Designing a minibinder against S-adenosylmethionine decarboxylase proenzyme

The target is S-adenosylmethionine decarboxylase proenzyme.

Target sequence: MPDNIFHKHMIIRAEVSHPLKSEKDLKKWLRNLVKTIDMNIVGGPYAKYVTKEGNRGVTGVVMIETSHISIHIWDEEDPSLVQCDVYSCANYSTAEVLNQFRVMEPTKIEYMLLDREKELSCKKSHVHTHEPGVYYKV

Starting binder sequence: SIEERVRGMDNDQLVIALIIQSLYSPRIAELHARYQASIAGASSSAARLRRLDEFAPEIRRVLIEELGR

Modelled complex:
């Protein structure tokens, strides 16, 4: 790992054009993510599709050893909003977490990286979005 | 400038740029597919990170060329 953070929390906000919509697909996504960061599941994954108008979308969570991953998807708008938390007392690759979002076809990703060991400290914050004019004018 | 932005990106920023821009550029999409194939063959997070480090120069070059068009 390029950093040495041991109570590491990624807070991720994404806007996506192809949200996951099924409980089965979200559980698979969570299992793949846990495997990608070399961690072990101790509970779940659990997922539910929320059917209430204005809040439709799949929500899921997985417990990993002394930690958790959660994801919430609102699929009524295009782009769809995704909120994700990856918290672990062990270090993991932030780049690998971010790569797992490709399947939802993101148009914007923001994240914060927190160290929570001694105090709450934001180590890194980044935003990237597609800017349509960049491709056409050079 | 686009070049200055891309040259200043760390691995997290390169991956975000790669996955977002792959939606708009067939060349970047092909690069992402090659990166995915490479890390699929690796058995650990450390090995996958080494594969990303190996790809990073090409990711930077392709992003600079494609985003600077």
């Amino acid at each position: 790992m390029p950093d040495n953070i041991f109570h590491k929390h990624m807070i991720i906000r994404a806007e996506v054009s192809h949200p996951l919509k099924s409980e089965k697909d979200l559980k698979k996504w969570l299992r793949n993510l846990v495997k990608t960061i070399d961690m072990n599941i101790v509970g779940g994954p659990y997922a539910k599709y929320v059917t209430k108008e204005g809040n439709r979308g799949v929500t899921g969570v997985v417990m990993i050893e002394t930690s958790h991953i959660s994801i919430h998807i609102w699929d009524e708008e295009d782009p769809s909003l995704v909120q994700c938390d990856v918290y672990s007392c062990a270090n993991y690759s932030t780049a690998e977490v971010l790569n797992q979002f490709r399947v939802m076809e993101p148009t914007k990703i923001e994240y914060m990286l927190l160290d929570r060991e001694k105090e709450l400290s934001c180590k890194k914050s980044h935003v990237h979005t597609h800017e349509p004019g960049v491709y056409y004018k050079v | 400038s686009i070049e200055e932005r891309v040259r200043g990106m760390d691995n997290d920023q390169l991956v975000i740029a790669l996955i977002i821009q792959s939606l708009y550029s067939p060349r970047i999409a092909e690069l992402h597919a090659r990166y995915q194939a490479s890390i699929a063959g690796a058995s650990s997070s450390a090995a996958r990170l080494r594969r990303l480090d190996e790809f990073a120069p090409e990711i930077r070059r392709v992003l600079i060329e494609e985003l600077g068009r």

Every structure and binding effect described here is computed, not measured.

The first design changes the binder's isoleucine 28 to glutamate, at a spot in helix 3 that makes no lasting contact with the target. The predicted effect is negative. Glu28 reaches the target's Tyr135, but binder Asp12 loses target Tyr111 and binder Val15 loses target Leu98. These distant losses may outweigh the new contact.

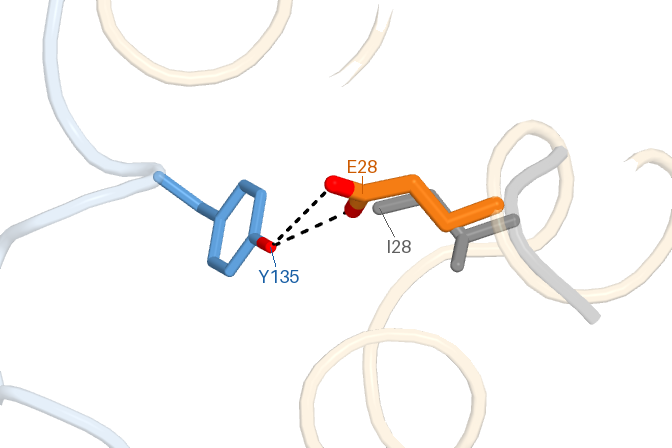
Isoleucine 28 to glutamate near target Tyr135, with the old side chain gray, the new one orange and target residues blue. In every panel, a dashed line is a polar contact in that particular model; only those that persist from model to model count as bonds in the text.

Again from the starting binder, the next design combines leucine 23 to phenylalanine, arginine 48 to phenylalanine and arginine 69 to valine. Leu23, in helix 2, rests against target Glu105. Arg48, in helix 4, forms salt bridges with target Asp38 and Glu96 and a hydrogen bond to the Thr36 backbone, while the terminal Arg69 is free. Computed binding goes down sharply. The binder shifts, with Phe23 against target Arg102, Pro106 and Ile109, and neither Phe48 nor Val69 engaged. Taking a positive charge away from an acidic patch is a plausible cause, though it is not tested alone.

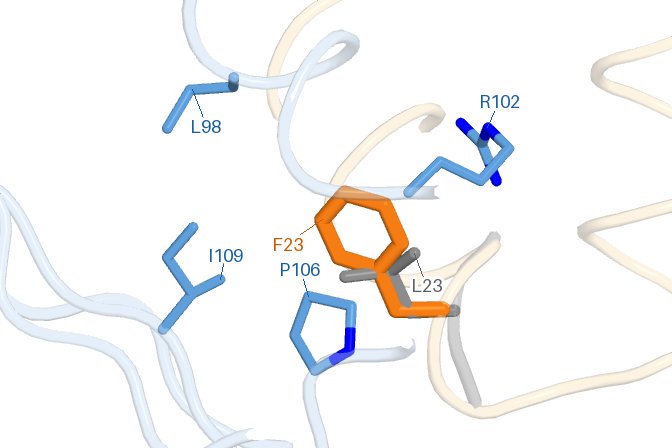
Leucine 23 to phenylalanine near target Arg102, Pro106 and Ile109, with the old binder laid onto the new pose.

Alanine 17 to leucine enlarges a helix 2 residue that only grazes target His128. This design ranks worse than the start. Leu17 meets target His130, but binder Gln21 loses its hydrogen bond to His128 and binder Ile20 leaves target Ile109, suggesting that the bulk displaces its neighbors.

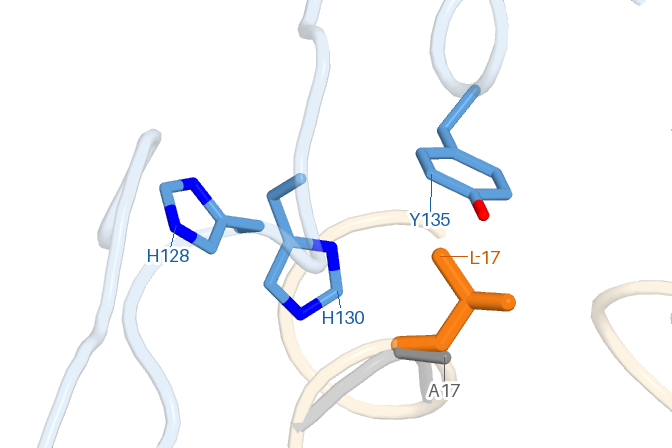
Alanine 17 to leucine beside target His128, His130 and Tyr135.

Glutamine 21 to methionine, leucine 23 to methionine and leucine 52 to tyrosine come together. Gln21, in helix 2, hydrogen-bonds to target His128 and His130, Leu23 touches target Glu105, and Leu52 in helix 4 brushes target Ala95. The combination is expected to hurt. Met21 lies against target Tyr135 and Tyr136, Met23 adds target Arg102, and Tyr52 finds no steady partner. Giving up the histidine hydrogen bonds may be part of the cost.

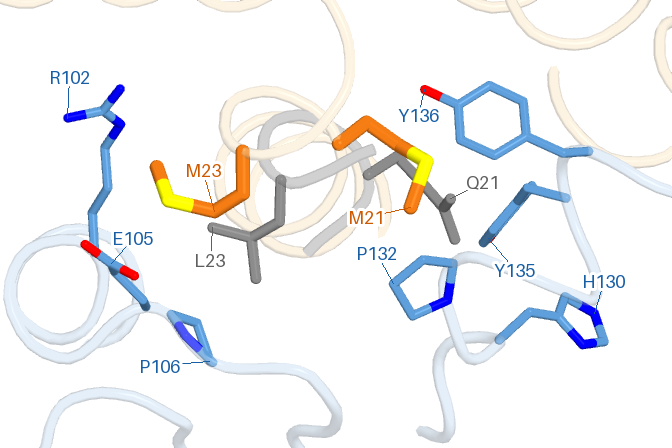
Glutamine 21 and leucine 23, each changed to methionine, near target Arg102, Glu105, Tyr135 and Tyr136.

Isoleucine 19 to methionine alters a helix 2 residue nestled among the target's Arg102, Pro106 and Ile109. Computed binding goes up, and this becomes the best design so far. Met19 keeps those partners and also reaches target Phe101, probably because its longer, unbranched chain fits further into the hydrophobic recess. Nearby, binder Gln36 engages target Arg102 as binder Ser22 and His32 let go of it.

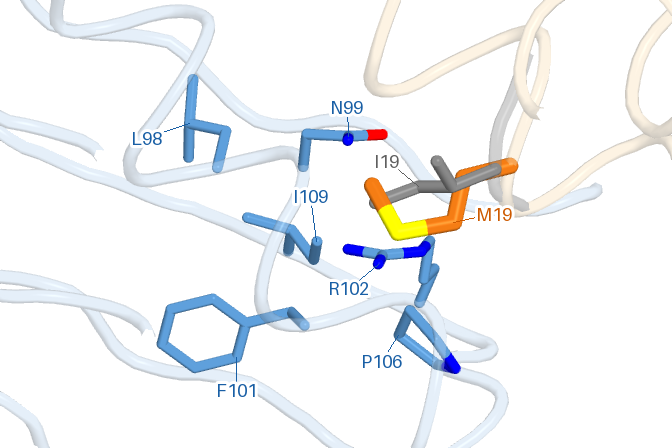
Isoleucine 19 to methionine among target Phe101, Arg102, Pro106 and Ile109.

With Met19 carried forward, the next substitutions are valine 15 to leucine, glutamine 21 to glutamate and glutamine 36 to methionine. Val15, in helix 2, touches target Asn99, Gln21 bonds to target His128 and His130, and Gln36 in helix 3 hydrogen-bonds to target Asn99 and Arg102. The result scores below the best design so far. Leu15 adds target Ala95 and Glu21 keeps the histidine bonds, but Met36 merely leans on Arg102. The missing amide at position 36 is a reasonable suspect.

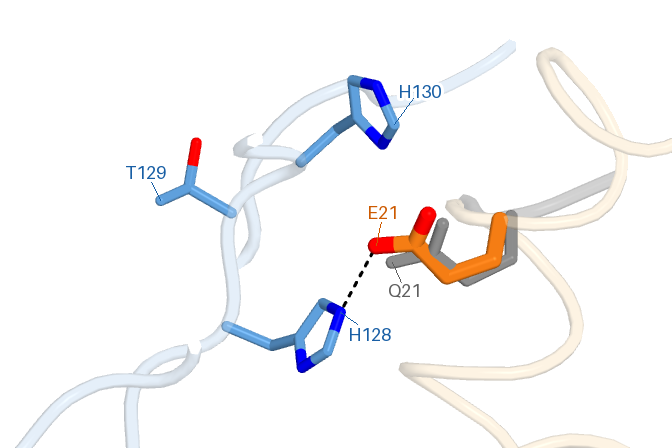
Glutamine 21 to glutamate beside target His128, Thr129 and His130.

Isoleucine 2 to valine trims a helix 1 residue with no stable hold on the target. Computed binding is essentially unchanged, and Ile2 stays. Valine makes no steady contact either, as one would expect outside the interface.

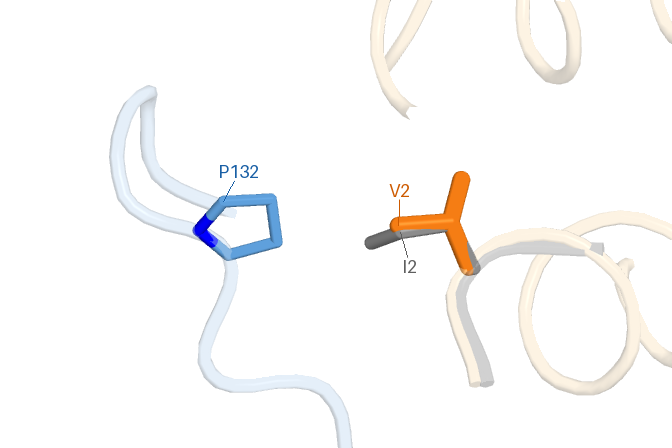
Isoleucine 2 to valine, shown with target Pro132.

Isoleucine 2 to valine is then combined with glutamine 13 to glutamate and glutamine 36 to methionine. Ile2 is unengaged, Gln13 in helix 2 hydrogen-bonds to target His126, and Gln36 bonds to target Asn99 and Arg102. The predicted effect is negative. Glu13 keeps His126 and gains a salt bridge to target Lys124, but Met36 hardly reaches Asn99, and binder Asp12 loses hydrogen bonds to target Thr94 and Tyr111. Both designs containing Met36 fall short, which implicates it without proving the case.

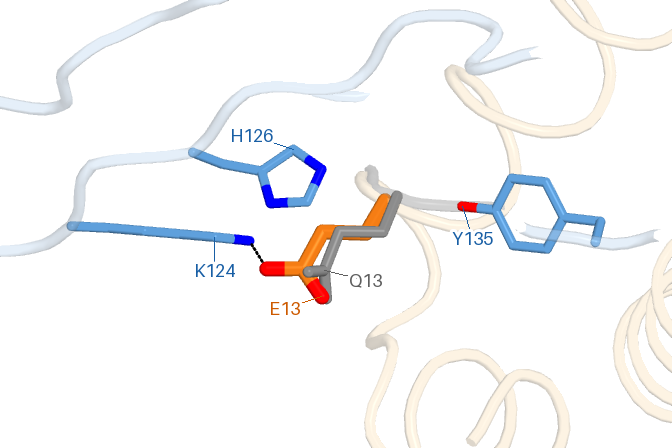
Glutamine 13 to glutamate beside target Lys124 and His126.

Leucine 49 to aspartate places a charge in helix 4 where the leucine rests on target Ser93. Computed binding goes down. Asp49 instead hydrogen-bonds to the backbone of target Met1, while binder Asp12 ends up near target Asp3 and loses its bonds to Thr94 and Tyr111. Lost packing and repulsion between the acids could both contribute.

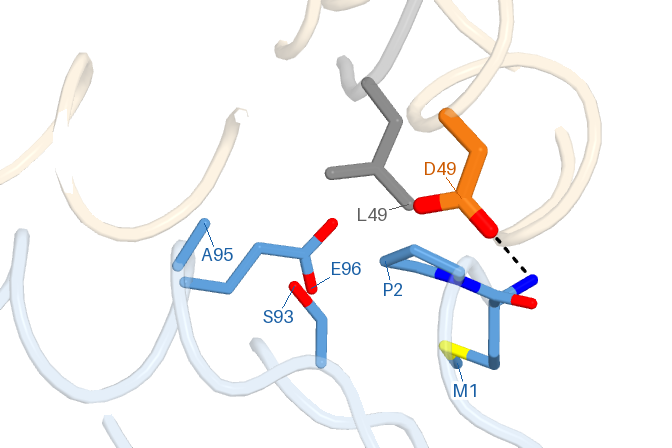
Leucine 49 to aspartate near target Met1, Ser93 and Glu96.

Leucine 23 to glutamine makes the side chain lying against target Glu105 polar. The design ranks about level with the best design so far and is not kept. Gln23 retains that contact and adds a hydrogen bond to the target's Pro106 backbone, which perhaps only replaces a bond to water.

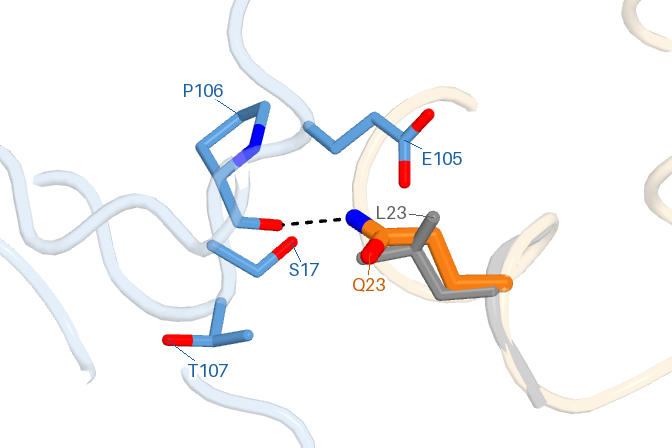
Leucine 23 to glutamine beside target Glu105, Pro106 and Thr107.

Along helix 2, glutamine 13 to glutamate, isoleucine 16 to valine and glutamine 21 to glutamate are tried together. Gln13 bonds to target His126, Ile16 sits on target Leu98, Ile109, Tyr111 and His128, and Gln21 bonds to target His128 and His130. The predicted effect is positive, and all three join Met19 in the best design so far. Glu13 adds a salt bridge to target Lys124, Glu21 adds packing against His130, and both preserve their histidine bonds. Val16 gives up Tyr111, while binder Ala17 settles against His128. Acids plausibly suit this lysine and histidine surface, and valine may let the helix sit closer. Each glutamate has also appeared in a lower-ranked design containing Met36, however, so no single substitution can take the credit.

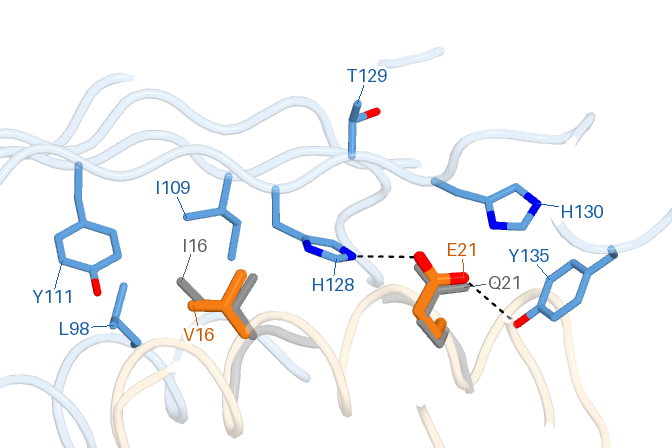
Isoleucine 16 to valine and glutamine 21 to glutamate near target Leu98, Ile109, His128 and His130.

On this new background come methionine 19 to isoleucine, isoleucine 20 to glutamine and tyrosine 24 to serine, all in helix 2. Met19 occupies the recess by target Phe101, Ile20 covers target Pro106 through Ile109 and His128, and Tyr24 lies on target His130. This design scores far below its parent. The binder moves, Ile19 misses Phe101 and Ile109, and Ser24 holds nothing. Gln20 hydrogen-bonds to His128 and the Ile109 backbone, but this apparently cannot replace so much nonpolar packing.

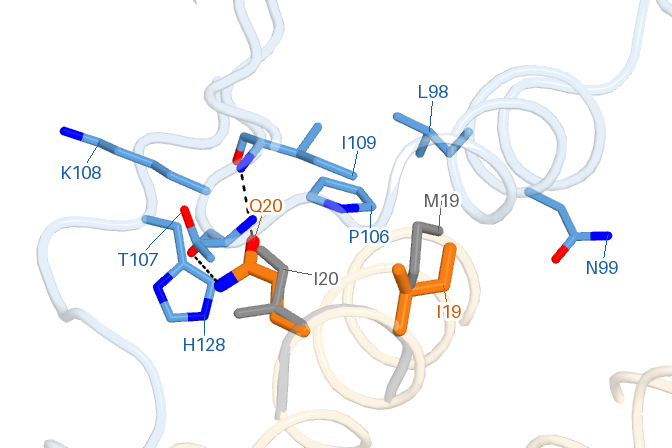
Isoleucine 20 to glutamine and methionine 19 to isoleucine near target Pro106, Ile109 and His128.

Methionine 19 to aspartate changes only the residue touching target Phe101, Arg102, Pro106 and Ile109. Computed binding goes down steeply. Asp19 retains just Arg102, with no salt bridge, and binder Gln36 loses its hold on that arginine. A short, charged side chain seems poorly matched to this greasy recess, even with a positive charge beside it.

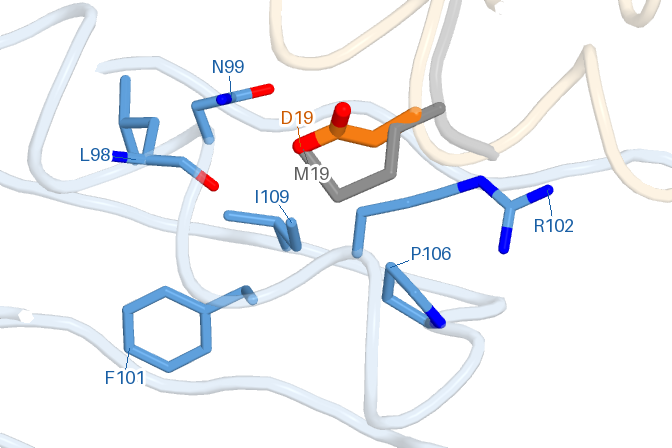
Methionine 19 to aspartate among target Phe101, Arg102, Pro106 and Ile109.

Leucine 23 to glutamine returns on the current background, where the leucine still contacts target Glu105. The predicted effect is neutral, so Leu23 remains. Glutamine again bonds to the target's Pro106 backbone without evident benefit.

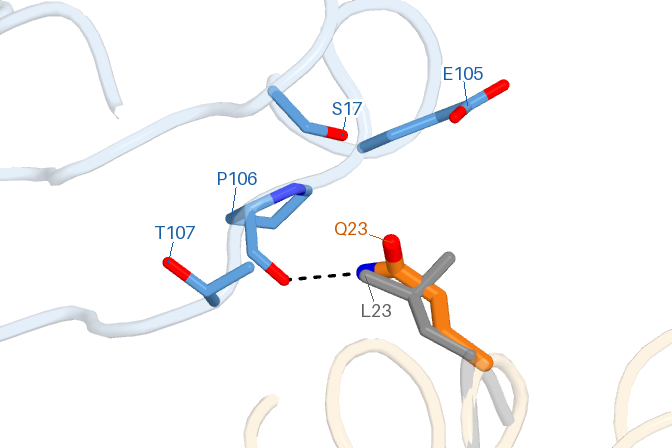
Leucine 23 to glutamine, shown with target Glu105 and Pro106.

Alanine 17 to leucine is also revisited, now that the alanine sits against target His128. It is expected to hurt badly. Leu17 still touches His128, but binder Val16 loses that histidine and binder Glu13 loses its hydrogen bond to target His126. The penalty is larger than before, consistent with a closer fit that leaves less room for bulk.

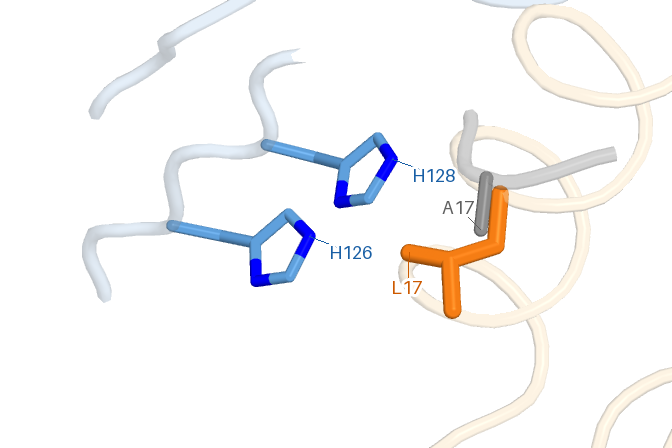
Alanine 17 to leucine beside target His126 and His128.

Another design joins aspartate 12 to alanine, isoleucine 20 to methionine and glutamate 66 to aspartate. Asp12, early in helix 2, forms a salt bridge with target Lys124 and bonds to the target's Ala95 backbone. Ile20 spans target Pro106 through Ile109 and His128, and Glu66 in helix 4 is free. The design ranks worse. Ala12 still touches target Thr94 and Ala95 but loses the polar links. Met20 adds target Thr129 as binder Met19 slips off Ile109, and Asp66 just skims target Tyr135 and Tyr136. Either helix 2 substitution could be responsible.

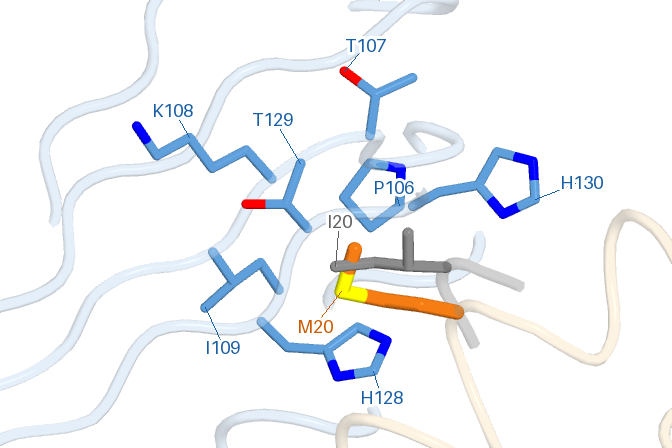
Isoleucine 20 to methionine near target Pro106, Ile109, His128 and Thr129.

Methionine 19 to isoleucine is next combined with glutamine 36 to serine and leucine 67 to phenylalanine. Met19 reaches target Phe101, Gln36 bonds to target Asn99 and Arg102, and Leu67 in helix 4 rests on target Tyr135. The predicted effect is strongly negative. The binder repositions, carrying Ile19 over to target Ala95 and Asn99, while Ser36 is disengaged and Phe67 only brushes target Pro132. Weakening several anchors at once probably allows the slide.

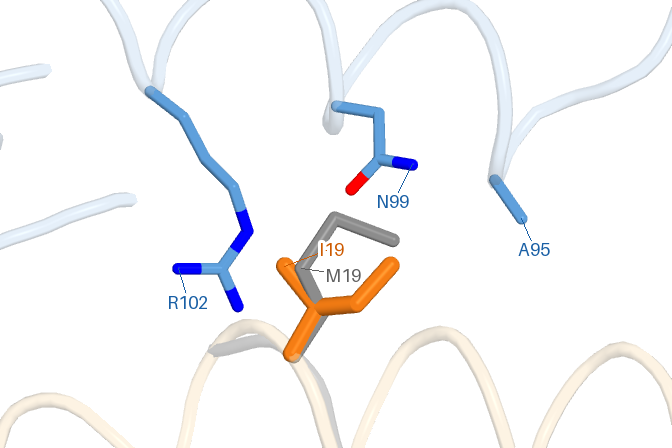
Methionine 19 to isoleucine near target Ala95, Asn99 and Arg102, with the old binder laid onto the new pose.

Valine 16 to lysine, leucine 23 to asparagine and tyrosine 24 to serine make helix 2 more polar. Val16 contacts target Leu98, Ile109 and His128, while Leu23 and Tyr24 touch target Glu105 and His130, respectively. This design ranks far worse. It cannot be placed reliably on the target, so there are no new contacts to interpret. Forcing a lysine into a largely hydrophobic site is one possible explanation.

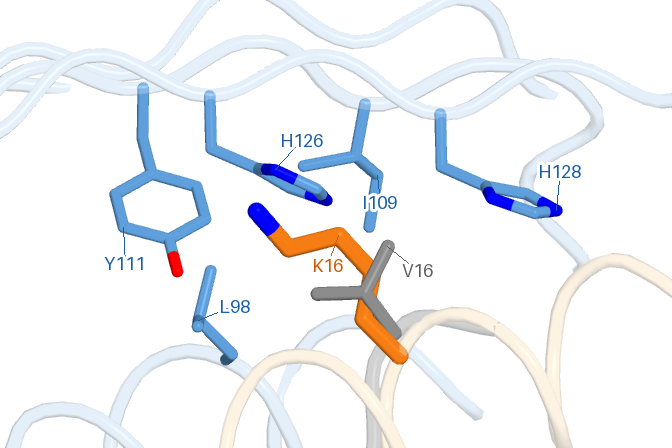
Valine 16 to lysine near target Leu98, Ile109 and His128, with the variant laid onto the earlier design's pose.

Glutamate 13 to methionine comes with glutamate 21 to arginine and leucine 67 to isoleucine. Glu13 pairs with target Lys124 and His126, Glu21 with target His128 and His130, and Leu67 touches target Tyr135. Computed binding goes down. Met13 keeps the packing but loses the salt bridge and hydrogen bond, Arg21 trades its His130 hydrogen bond for one to Tyr135, and Ile67 loses contact. This fits a preference for acids here, although the loss at position 67 may also matter.

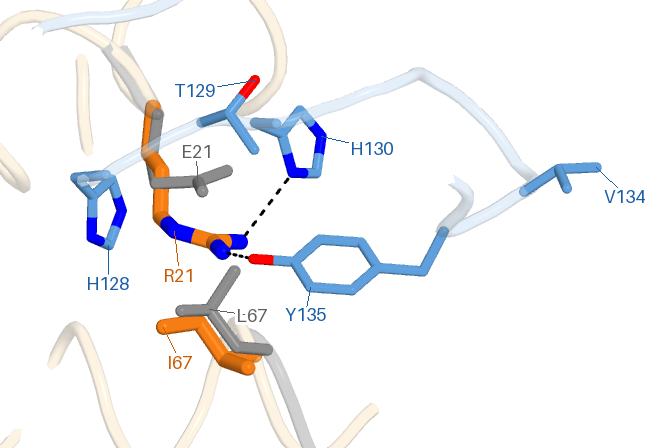
Glutamate 21 to arginine and leucine 67 to isoleucine near target His128, His130 and Tyr135.

The best design overall carries glutamine 13 to glutamate, isoleucine 16 to valine, isoleucine 19 to methionine and glutamine 21 to glutamate. It scores above the starting binder, and its interface is predicted with confidence.

Final binder sequence: SIEERVRGMDNDELVVALMIESLYSPRIAELHARYQASIAGASSSAARLRRLDEFAPEIRRVLIEELGR

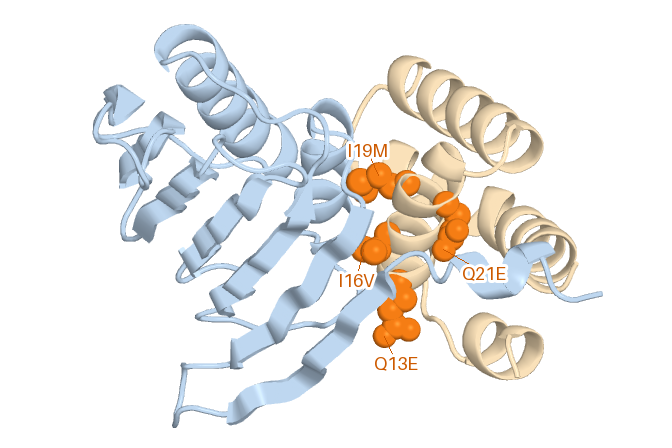
The final complex, with the target pale blue, the binder pale orange and the side chains that differ from the start as orange spheres.

The predictions favor a binder whose helix 2 carries the interface, with a hydrophobic center and polar flanks. The clearest preferences, each tested alone, are methionine at position 19, reaching target Phe101, and a small alanine at 17, against target His128. Combined substitutions support, less directly, valine at 16 and isoleucine at 20 around target Ile109, tyrosine at 24 on target His130, and acids at 12, 13 and 21 facing the target's Lys124, His126, His128 and His130. Beyond that helix, the favored designs keep binder Gln36 for target Asn99 and Arg102, binder Arg48 for target Glu96, and leucines at 49 and 67 for target Ser93 and Tyr135.

Valine at binder position 2 and glutamine at 23 are tolerated without predicted gain. The predictions argue against bulk at 17, acids at 19, 28 or 49, making the hydrophobic center polar, and exchanging the surrounding hydrogen bonds and salt bridges for nonpolar side chains.